# Tuning a minibinder against a 2'-5' RNA ligase

The target, a 2'-5' RNA ligase from Actinomycetes, or possibly one domain of it: MEPTQSALIVPIPEAEPAVSGLRERLDSAARWGIPAHITVLYPFLSPAQLTPAVLAAVRLVAAGVPRFFLSLDRIAWFTDRVLWLAPDPAEPFRELTNRIATRFPQAQPYEGVFDEVVPHLTVGHDHPKADLDAAAEQVRPHLPIRARVTSLRLITGLPQGAGSWHTVTDFPLG

The starting binder, 74 residues long: MRRSLAIAVLRYNSSSGSLSSSKTLEVPMDPEGFQKFKAFLEKRGKTTKSPDVKELLLDFAEERFGLDLSEFRR

The predicted pose of the binder on its target:
């Protein structure tokens, strides 16, 4: 099956010991083959549009954002449906999203309807609240999780395709 | 199967005399949810470029999630 979608993410391998088992049960993206991550932009351009010129442009954008340290230090929620970990600082992720969306306005998150997106690392979504509460208590002793962000990753895959998402390339940050 | 790849934030600024304030609403959104929002707009003769799109998003979120969002309205 040929991939139909792409995304730009920041993988956070330092979170895997705390969240990988939980994400495999509770986060559909894990079943699609996506590691623990903070999404910068999804959907990005179609795979057919990922020309060498596009990849070079993404590389230039990434090179303009300095590498940085973060801490995943807070458990957070939207309503009772989505459990996620908040990065501190969040602003470098917003900067990455804004710069990509400026360079590729056709990939503007949600057609520009929202003022910004909230950077987050999903642990689980759309499961009974009790299951998500138990997951929150399992991850809490691991916080804070310290990480170093050094690259932006382009992935492609099929929506709802188990194991279908794969890395195209990594783009170093500045 | 749902994906939680983004949580979007609405920010509102209001000014009254020399004062200003902002309010933040976090709306869970994925591509499927956004397509439902676009269908909601289409039924009302609106688009994502309509000047009242943020008010319409509040209407949509109230319907979809059963929320009372009156504190976020102008």
């Amino acid at each position: 099956m040929e991939p139909t979608q792409s995304a730009l993410i920041v993988p956070i391998p330092e979170a895997e010991p705390a969240v990988s088992g939980l994400r495999e049960r509770l986060d559909s993206a894990a079943r699609w083959g996506i590691p623990a991550h903070i999404t910068v932009l999804y959907p990005f351009l179609s795979p057919a549009q990922l020309t060498p010129a596009v990849l070079a442009a993404v590389r230039l954008v990434a090179a303009g954002v300095p590498r940085f340290f973060l801490s995943l230090d807070r458990i957070a929620w939207f309503t009772d449906r989505v459990l996620w970990l908040a990065p501190d600082p969040a602003e470098p992720f917003r900067e990455l999203t804004n710069r990509i969306a400026t360079r590729f306005p056709q990939a503007q998150p949600y057609e520009g309807v929202f003022d910004e997106v909230v950077p987050h690392l999903t642990v689980g979504h759309d499961h009974p609240k009790a299951d998500l509460d138990a997951a929150a208590e399992q991850v809490r002793p691991h916080l804070p999780i310290r990480a170093r962000v050094t690259s932006l990753r382009l992935i492609t895959g099929l929506p709802q395709g188990a194991g279908s998402w794969h890395t195209v390339t990594d783009f170093p940050l500045g | 199967m749902r994906r939680s790849l983004a949580i979007a934030v609405l920010r509102y600024n209001s000014s009254s005399g020399s004062l200003s304030s902002s309010k933040t609403l976090e709306v869970p959104m994925d591509p499927e949810g956004f397509q439902k929002f676009k269908a909601f707009l289409e039924k009302r003769g609106k688009t994502t470029k309509s000047p009242d799109v943020k008010e319409l998003l509040l209407d949509f979120a109230e319907e979809r999630f059963g929320l009372d969002l009156s504190e976020f309205r102008r």

The site included an aromatic patch formed by the target's Y42, Y110 and F114, and a strand running through its D115 and E116 toward V118. The binder met these with two helices, two strands and an N-terminal loop.

All structures and binding outcomes were computed rather than measured. Each round made one or two swaps in the template, the best binder so far, and was compared with it.

## Round 1: P31L

With P31L applied, predicted binding was maintained. In the binder's first helix, proline had rested against target Y42. Leucine kept that contact and also reached target P43, without evident benefit, so the template was unchanged.

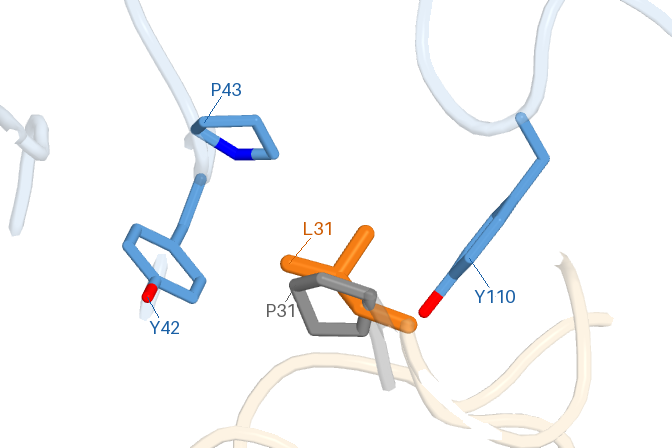
P31L beside target Y42, P43 and Y110, with the old side chain gray, the new one orange and target residues blue. Each close-up shows one of several predicted models, with close polar atoms joined by dashes; the description keeps to bonds found in a majority of the models.

## Round 2: M1E and R11I

The M1E/R11I variant was predicted to bind about as tightly as the template, and was set aside. The terminal methionine had only grazed the target, and glutamate found no steady partner. On the first strand, R11I gave up a salt bridge to target E116 and a hydrogen bond to target D115. Several backbone hydrogen bonds nearby also disappeared, and the contacts do not explain why these losses cost so little.

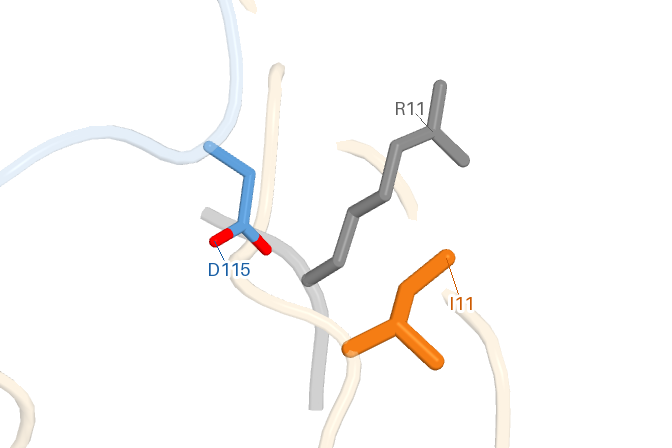
R11I near target D115, with the old binder laid onto the new pose.

## Round 3: F34H

After F34H, expected affinity decreased, and the swap was dropped. From the first helix, phenylalanine had packed against target Y110, E111 and V113. The histidine variant could not be placed reliably, which suggested that a smaller, more polar ring suited this largely nonpolar patch poorly.

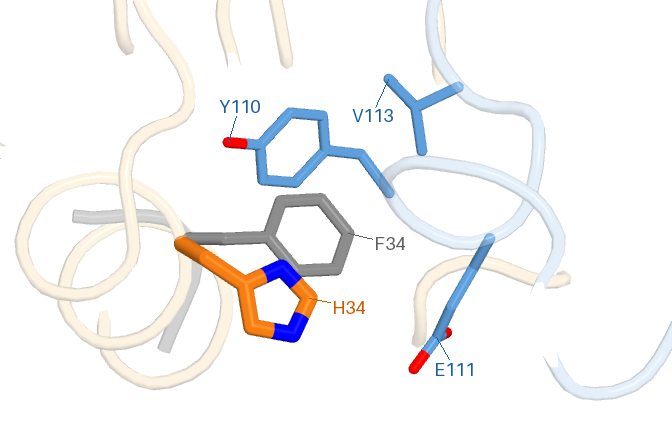
F34H laid onto the earlier pose, beside target Y110, E111 and V113.

## Round 4: I7W and K49D

Introducing I7W and K49D brought a decline in predicted binding, and neither was kept. Binder I7, in the N-terminal loop, had lain against target F78 and H120, while K49 had brushed target E111. The new binding arrangement was uncertain. Tryptophan may have crowded the site, or aspartate may have repelled the glutamate.

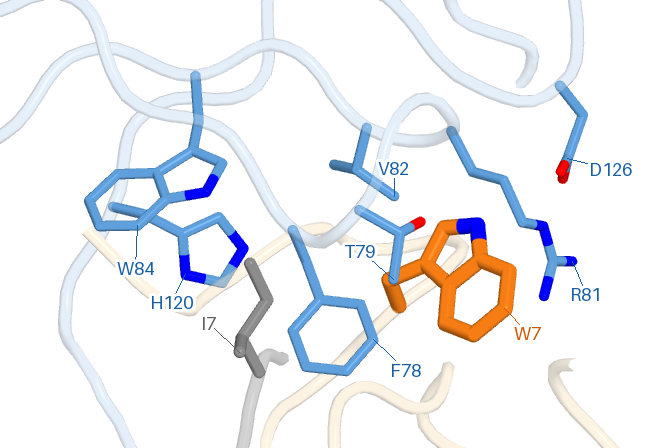
I7W laid onto the earlier pose, near target F78, W84 and H120.

## Round 5: P31V and F34V

With P31V and F34V applied, modelled binding was reduced, and the template stood. The original residues had covered target Y42, Y110, E111 and V113, and the variant had no dependable pose. Losing the ring at 34 was a plausible cause, given F34H, although P31V could have contributed.

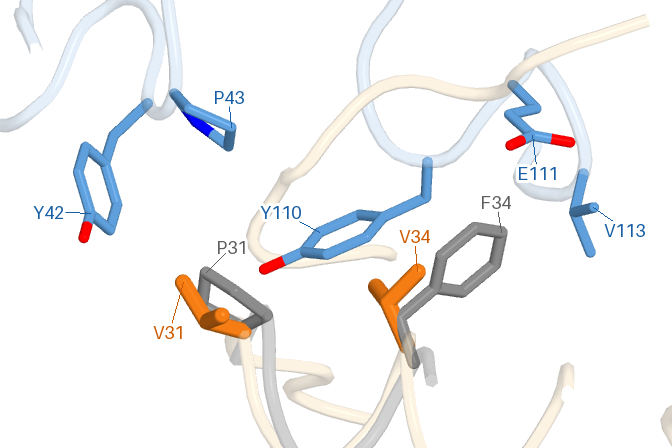
P31V and F34V laid onto the earlier pose, near target Y42, Y110 and V113.

## Round 6: A6G and I7G

The A6G/I7G variant was predicted to bind more tightly, and became the template. Binder residue 6 left target Y110 and grazed target W84. Residue 7 lost its packing against target F78 and H120 but kept its backbone hydrogen bond to target V118.

The binder also shifted. Its P28 gained contact with target V82 and its E32 a hydrogen bond to target S28, while some N-terminal contacts were lost. Glycines are small and flexible, and the pair may have let the binder settle more favorably.

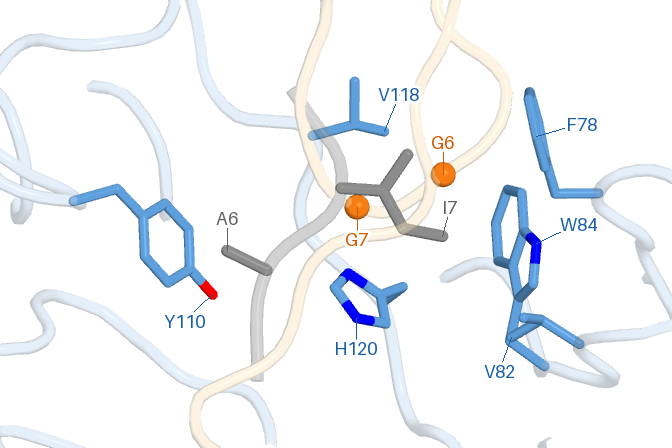
A6G and I7G near target F78, W84, Y110, V118 and H120.

## Round 7: P31I

After P31I, expected affinity increased greatly, and the swap was carried forward. Isoleucine packed against target Y42, as proline had, but its neighbors gained contacts: binder D30 hydrogen-bonded to target T122, E32 met target H125, and F34 reached target P43. The branched hydrophobic side chain probably seated the helix better. Leucine had been tried only before the binder shifted, so the two were not directly comparable.

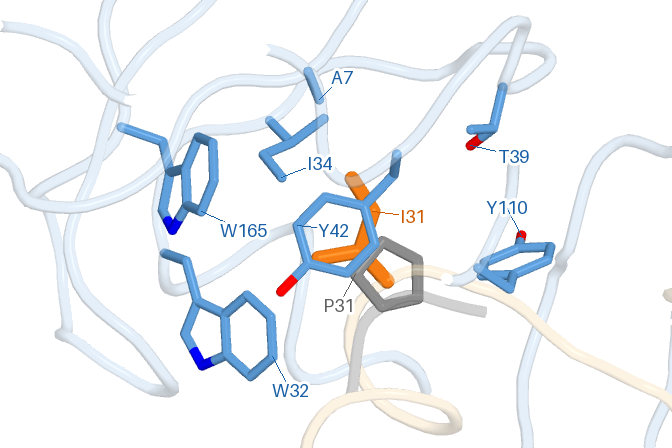
P31I among target W32, I34, T39, Y42 and Y110.

## Round 8: E26H and K49P

Introducing E26H and K49P brought a steep decline in predicted binding, and both were discarded. Binder E26, on the second strand, had only skimmed target F78 and V118, and K49 had no steady partner. Such slight contacts did not explain why the variant lacked a reliable pose. Proline might have distorted the binder's own loop.

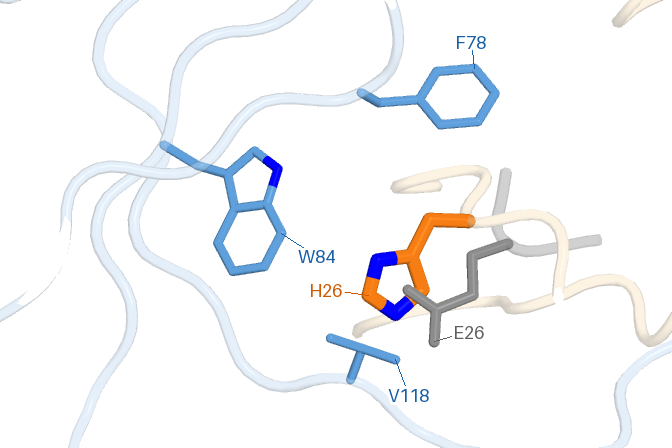
E26H near target F78, W84 and V118.

## Round 9: S4F and L5P

With S4F and L5P applied, predicted binding held level, and the template stayed. Serine had grazed target W84, whereas phenylalanine found no lasting contact. Proline lost the backbone hydrogen bond that binder L5 had made to the same tryptophan. This part of the loop apparently contributed little.

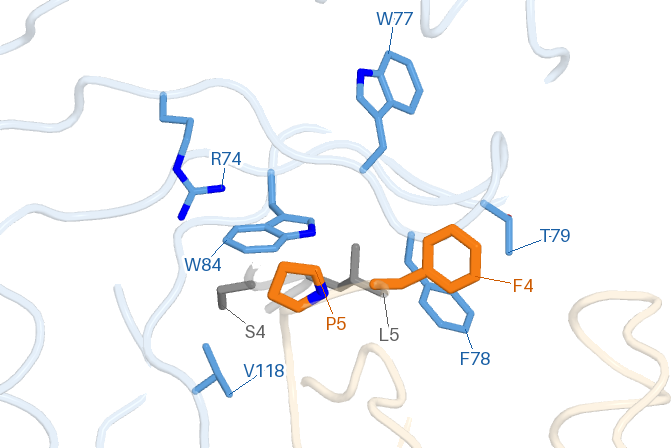
S4F and L5P near target W77, F78 and W84.

## Round 10: S4Q and K38G

The S4Q/K38G variant was predicted to bind less tightly, and was not kept. Residue 4 exchanged one faint contact for others. In the first helix, K38G removed packing and a salt bridge with target E111, leaving a light touch on target Y110. Glycine also tends to destabilize helices, making K38G the likelier cause, though it was never tested alone.

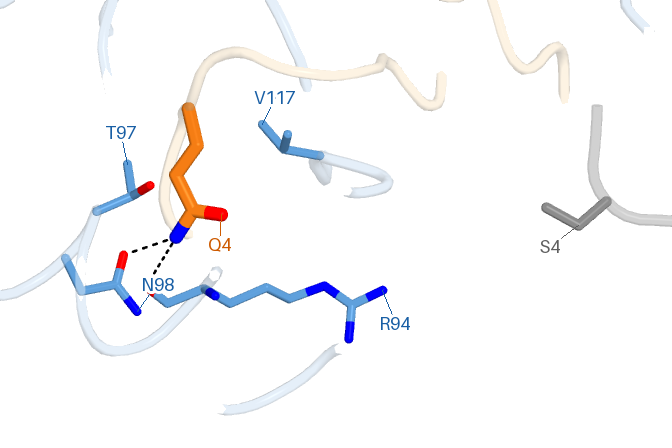
S4Q near target N98 and V117, with the old binder laid onto the new pose.

## Round 11: I31S

After I31S, expected affinity fell sharply, so isoleucine stayed. Serine still touched target Y42, but binder D30 lost its hydrogen bond to target T122, E32 its packing on target H125, and Q35 its hydrogen bond to target Q5. A small polar side chain seemed unable to hold the helix where its neighbors could engage.

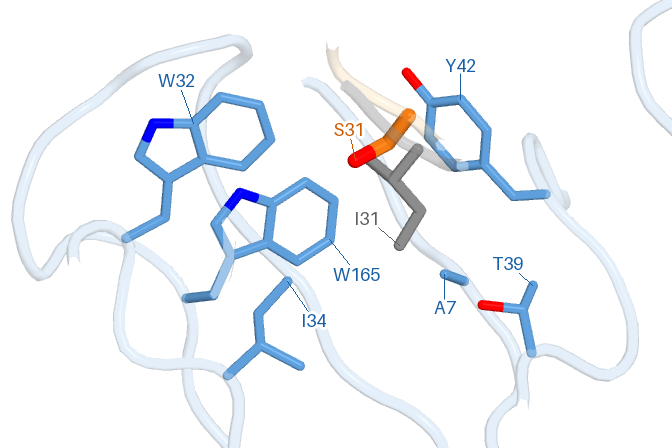
I31S among target W32, I34, T39 and Y42.

## Round 12: Y12F and L57F

Introducing Y12F and L57F improved predicted binding, and both entered the template. Residue 12 had no steady target contact before or after. In the second helix, F57 packed against target F114, as leucine had. Binder F34 gained contacts with target V113 and F114, while binder F65 left target V82. The larger ring at 57 may have tightened the hydrophobic cluster, but an indirect effect of Y12F could not be excluded.

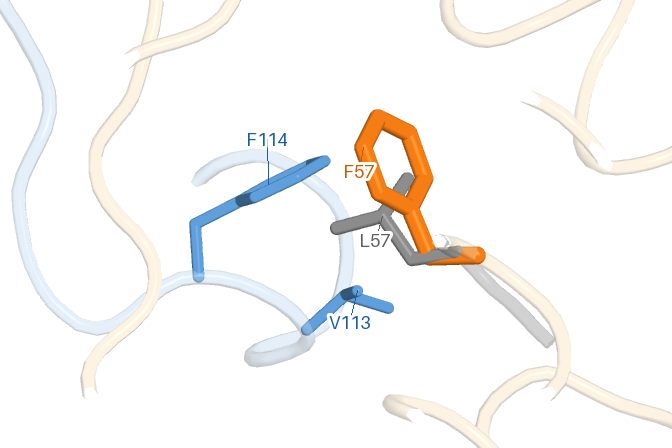
L57F beside target V113 and F114.

## Round 13: I31P and E32S

With I31P and E32S applied, modelled binding was reduced, and the pair was rejected. Proline touched target W32 and Y42. Serine kept glutamate's hydrogen bond to target S28 but no longer reached target H125. Binder F34 and Q35 also lost contacts. Undoing P31I probably explained at least part of the decline, leaving the cost of E32S unknown.

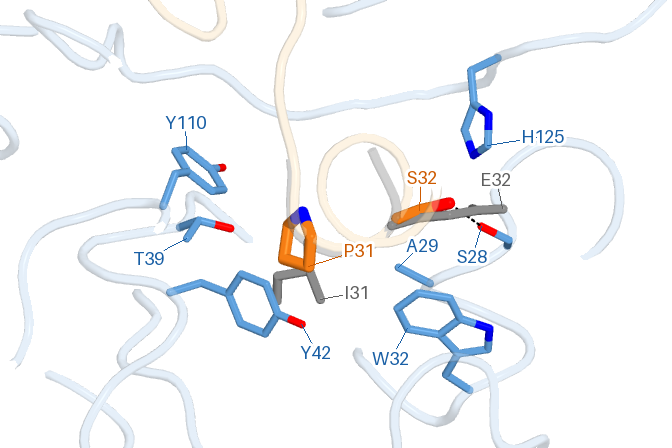
I31P and E32S near target S28, W32, Y42 and H125.

## Round 14: M1S

The M1S variant was predicted to bind about as tightly as the template, which was retained. Neither terminal residue held a steady target contact. A backbone hydrogen bond from binder M29 to target H120 disappeared at no apparent cost.

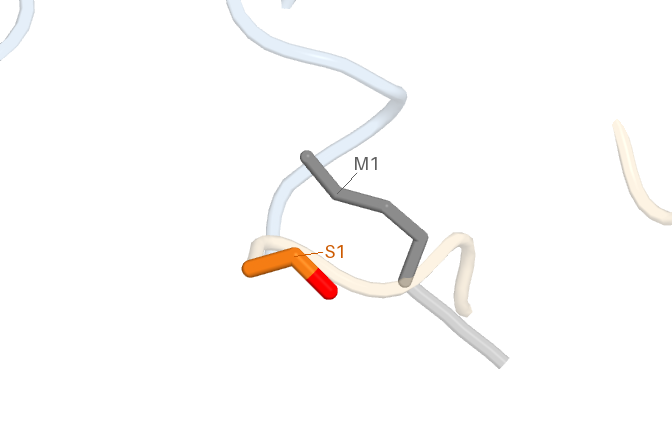
M1S with the old binder laid onto the new pose and no target residue close enough to draw.

## Round 15: V9R

After V9R, expected affinity stayed put, and valine remained. Arginine preserved the first strand's backbone hydrogen bonds to target D115 and E116, adding a salt bridge to target E116 and packing against target V118. Exposed salt bridges often yield little, because both charges must give up water to pair.

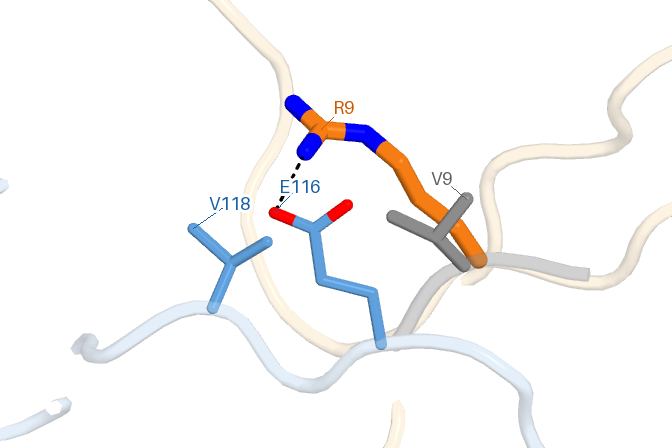
V9R beside target E116 and V118.

## Round 16: L5M and E26S

Introducing L5M and E26S left predicted binding essentially unchanged, and neither was adopted. Leucine's packing on target W84 became a glancing contact, while serine skimmed target F78 as glutamate had. Binder F65 regained target V82. Glutamate thus appeared dispensable at position 26.

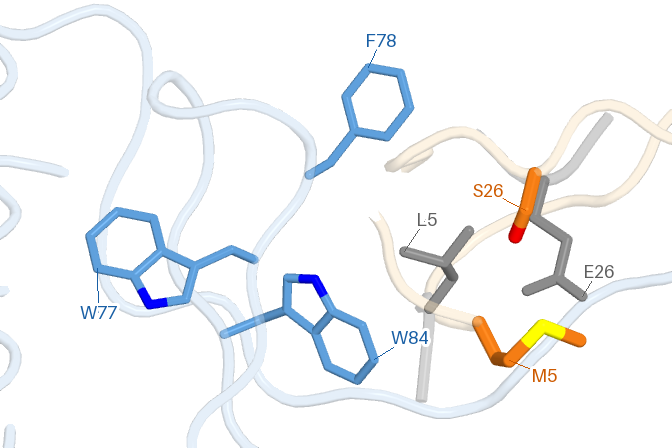
L5M and E26S near target W77, F78 and W84.

## Round 17: M1S and S4G

With M1S and S4G applied, modelled binding was maintained, and the template stood. Residue 1 remained unengaged. Serine 4 had brushed target A76 and W84, and glycine instead formed a backbone hydrogen bond with target W77. Added loop flexibility may have offset that bond.

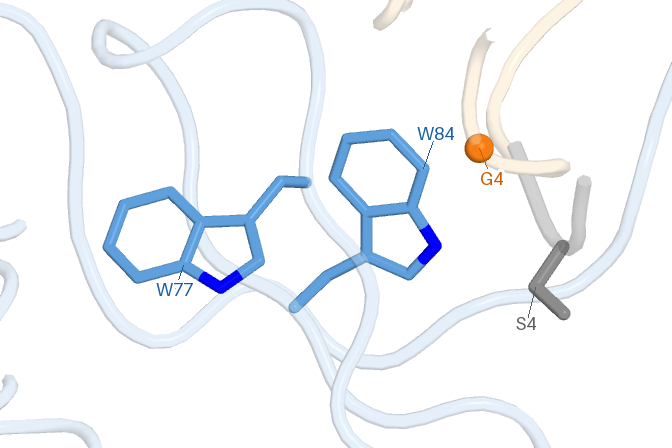
S4G near target W77 and W84, with the old binder laid onto the new pose.

## Round 18: P28W

The P28W variant was predicted to bind far less tightly, and was discarded. On the second strand, tryptophan touched target F78 and V82 just as proline had, but the binder moved. Its L5 and G6 gained contacts with target Y110, while M29 and D30 lost hydrogen bonds to target H120 and T122. The bulky ring probably pushed the binder out of its favored position.

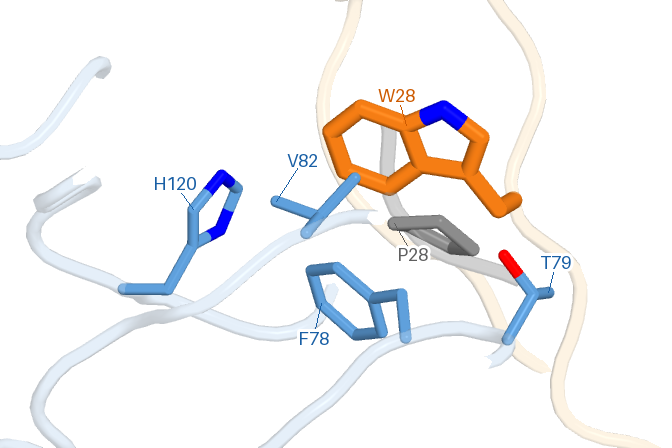
P28W among target F78, T79, V82 and H120.

## The resulting design

The best design came from round 12 and carried A6G, I7G, Y12F, P31I and L57F. It was predicted to bind far better than the starting binder, with a confidently modelled interface.

Its sequence: MRRSLGGAVLRFNSSSGSLSSSKTLEVPMDIEGFQKFKAFLEKRGKTTKSPDVKELFLDFAEERFGLDLSEFRR

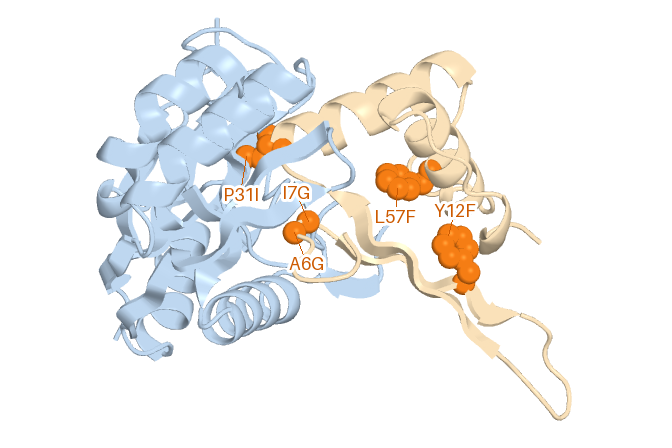
The final complex, with the target pale blue, the binder pale orange and side chains that differ from the start as orange spheres.

## What this target wants from a binder

The predictions favored a hydrophobic center: isoleucine at binder position 31 against target Y42, and phenylalanine at 34 against target Y110, V113 and F114. Phenylalanine at 57, also against target F114, helped in combination with Y12F. Glycines at 6 and 7 were favored as a pair, and compact proline suited position 28 beside target F78 and V82.

Around this center, the favored model paired the backbone of binder residues 7 and 9 with target V118, D115 and E116. It placed binder D30 at target T122, E32 at target S28 and H125, and K38 at target E111, although these polar side chains were not tested individually.

The predictions argued against serine or proline at 31, histidine at 34 and tryptophan at 28. Valine at 34, tryptophan at 7, glycine at 38 and changes at 49 were also suspect, but were tried only alongside other swaps. Changes at 1, 4, 5, 9 and 11 brought no predicted gain, even when they added a hydrogen bond or salt bridge.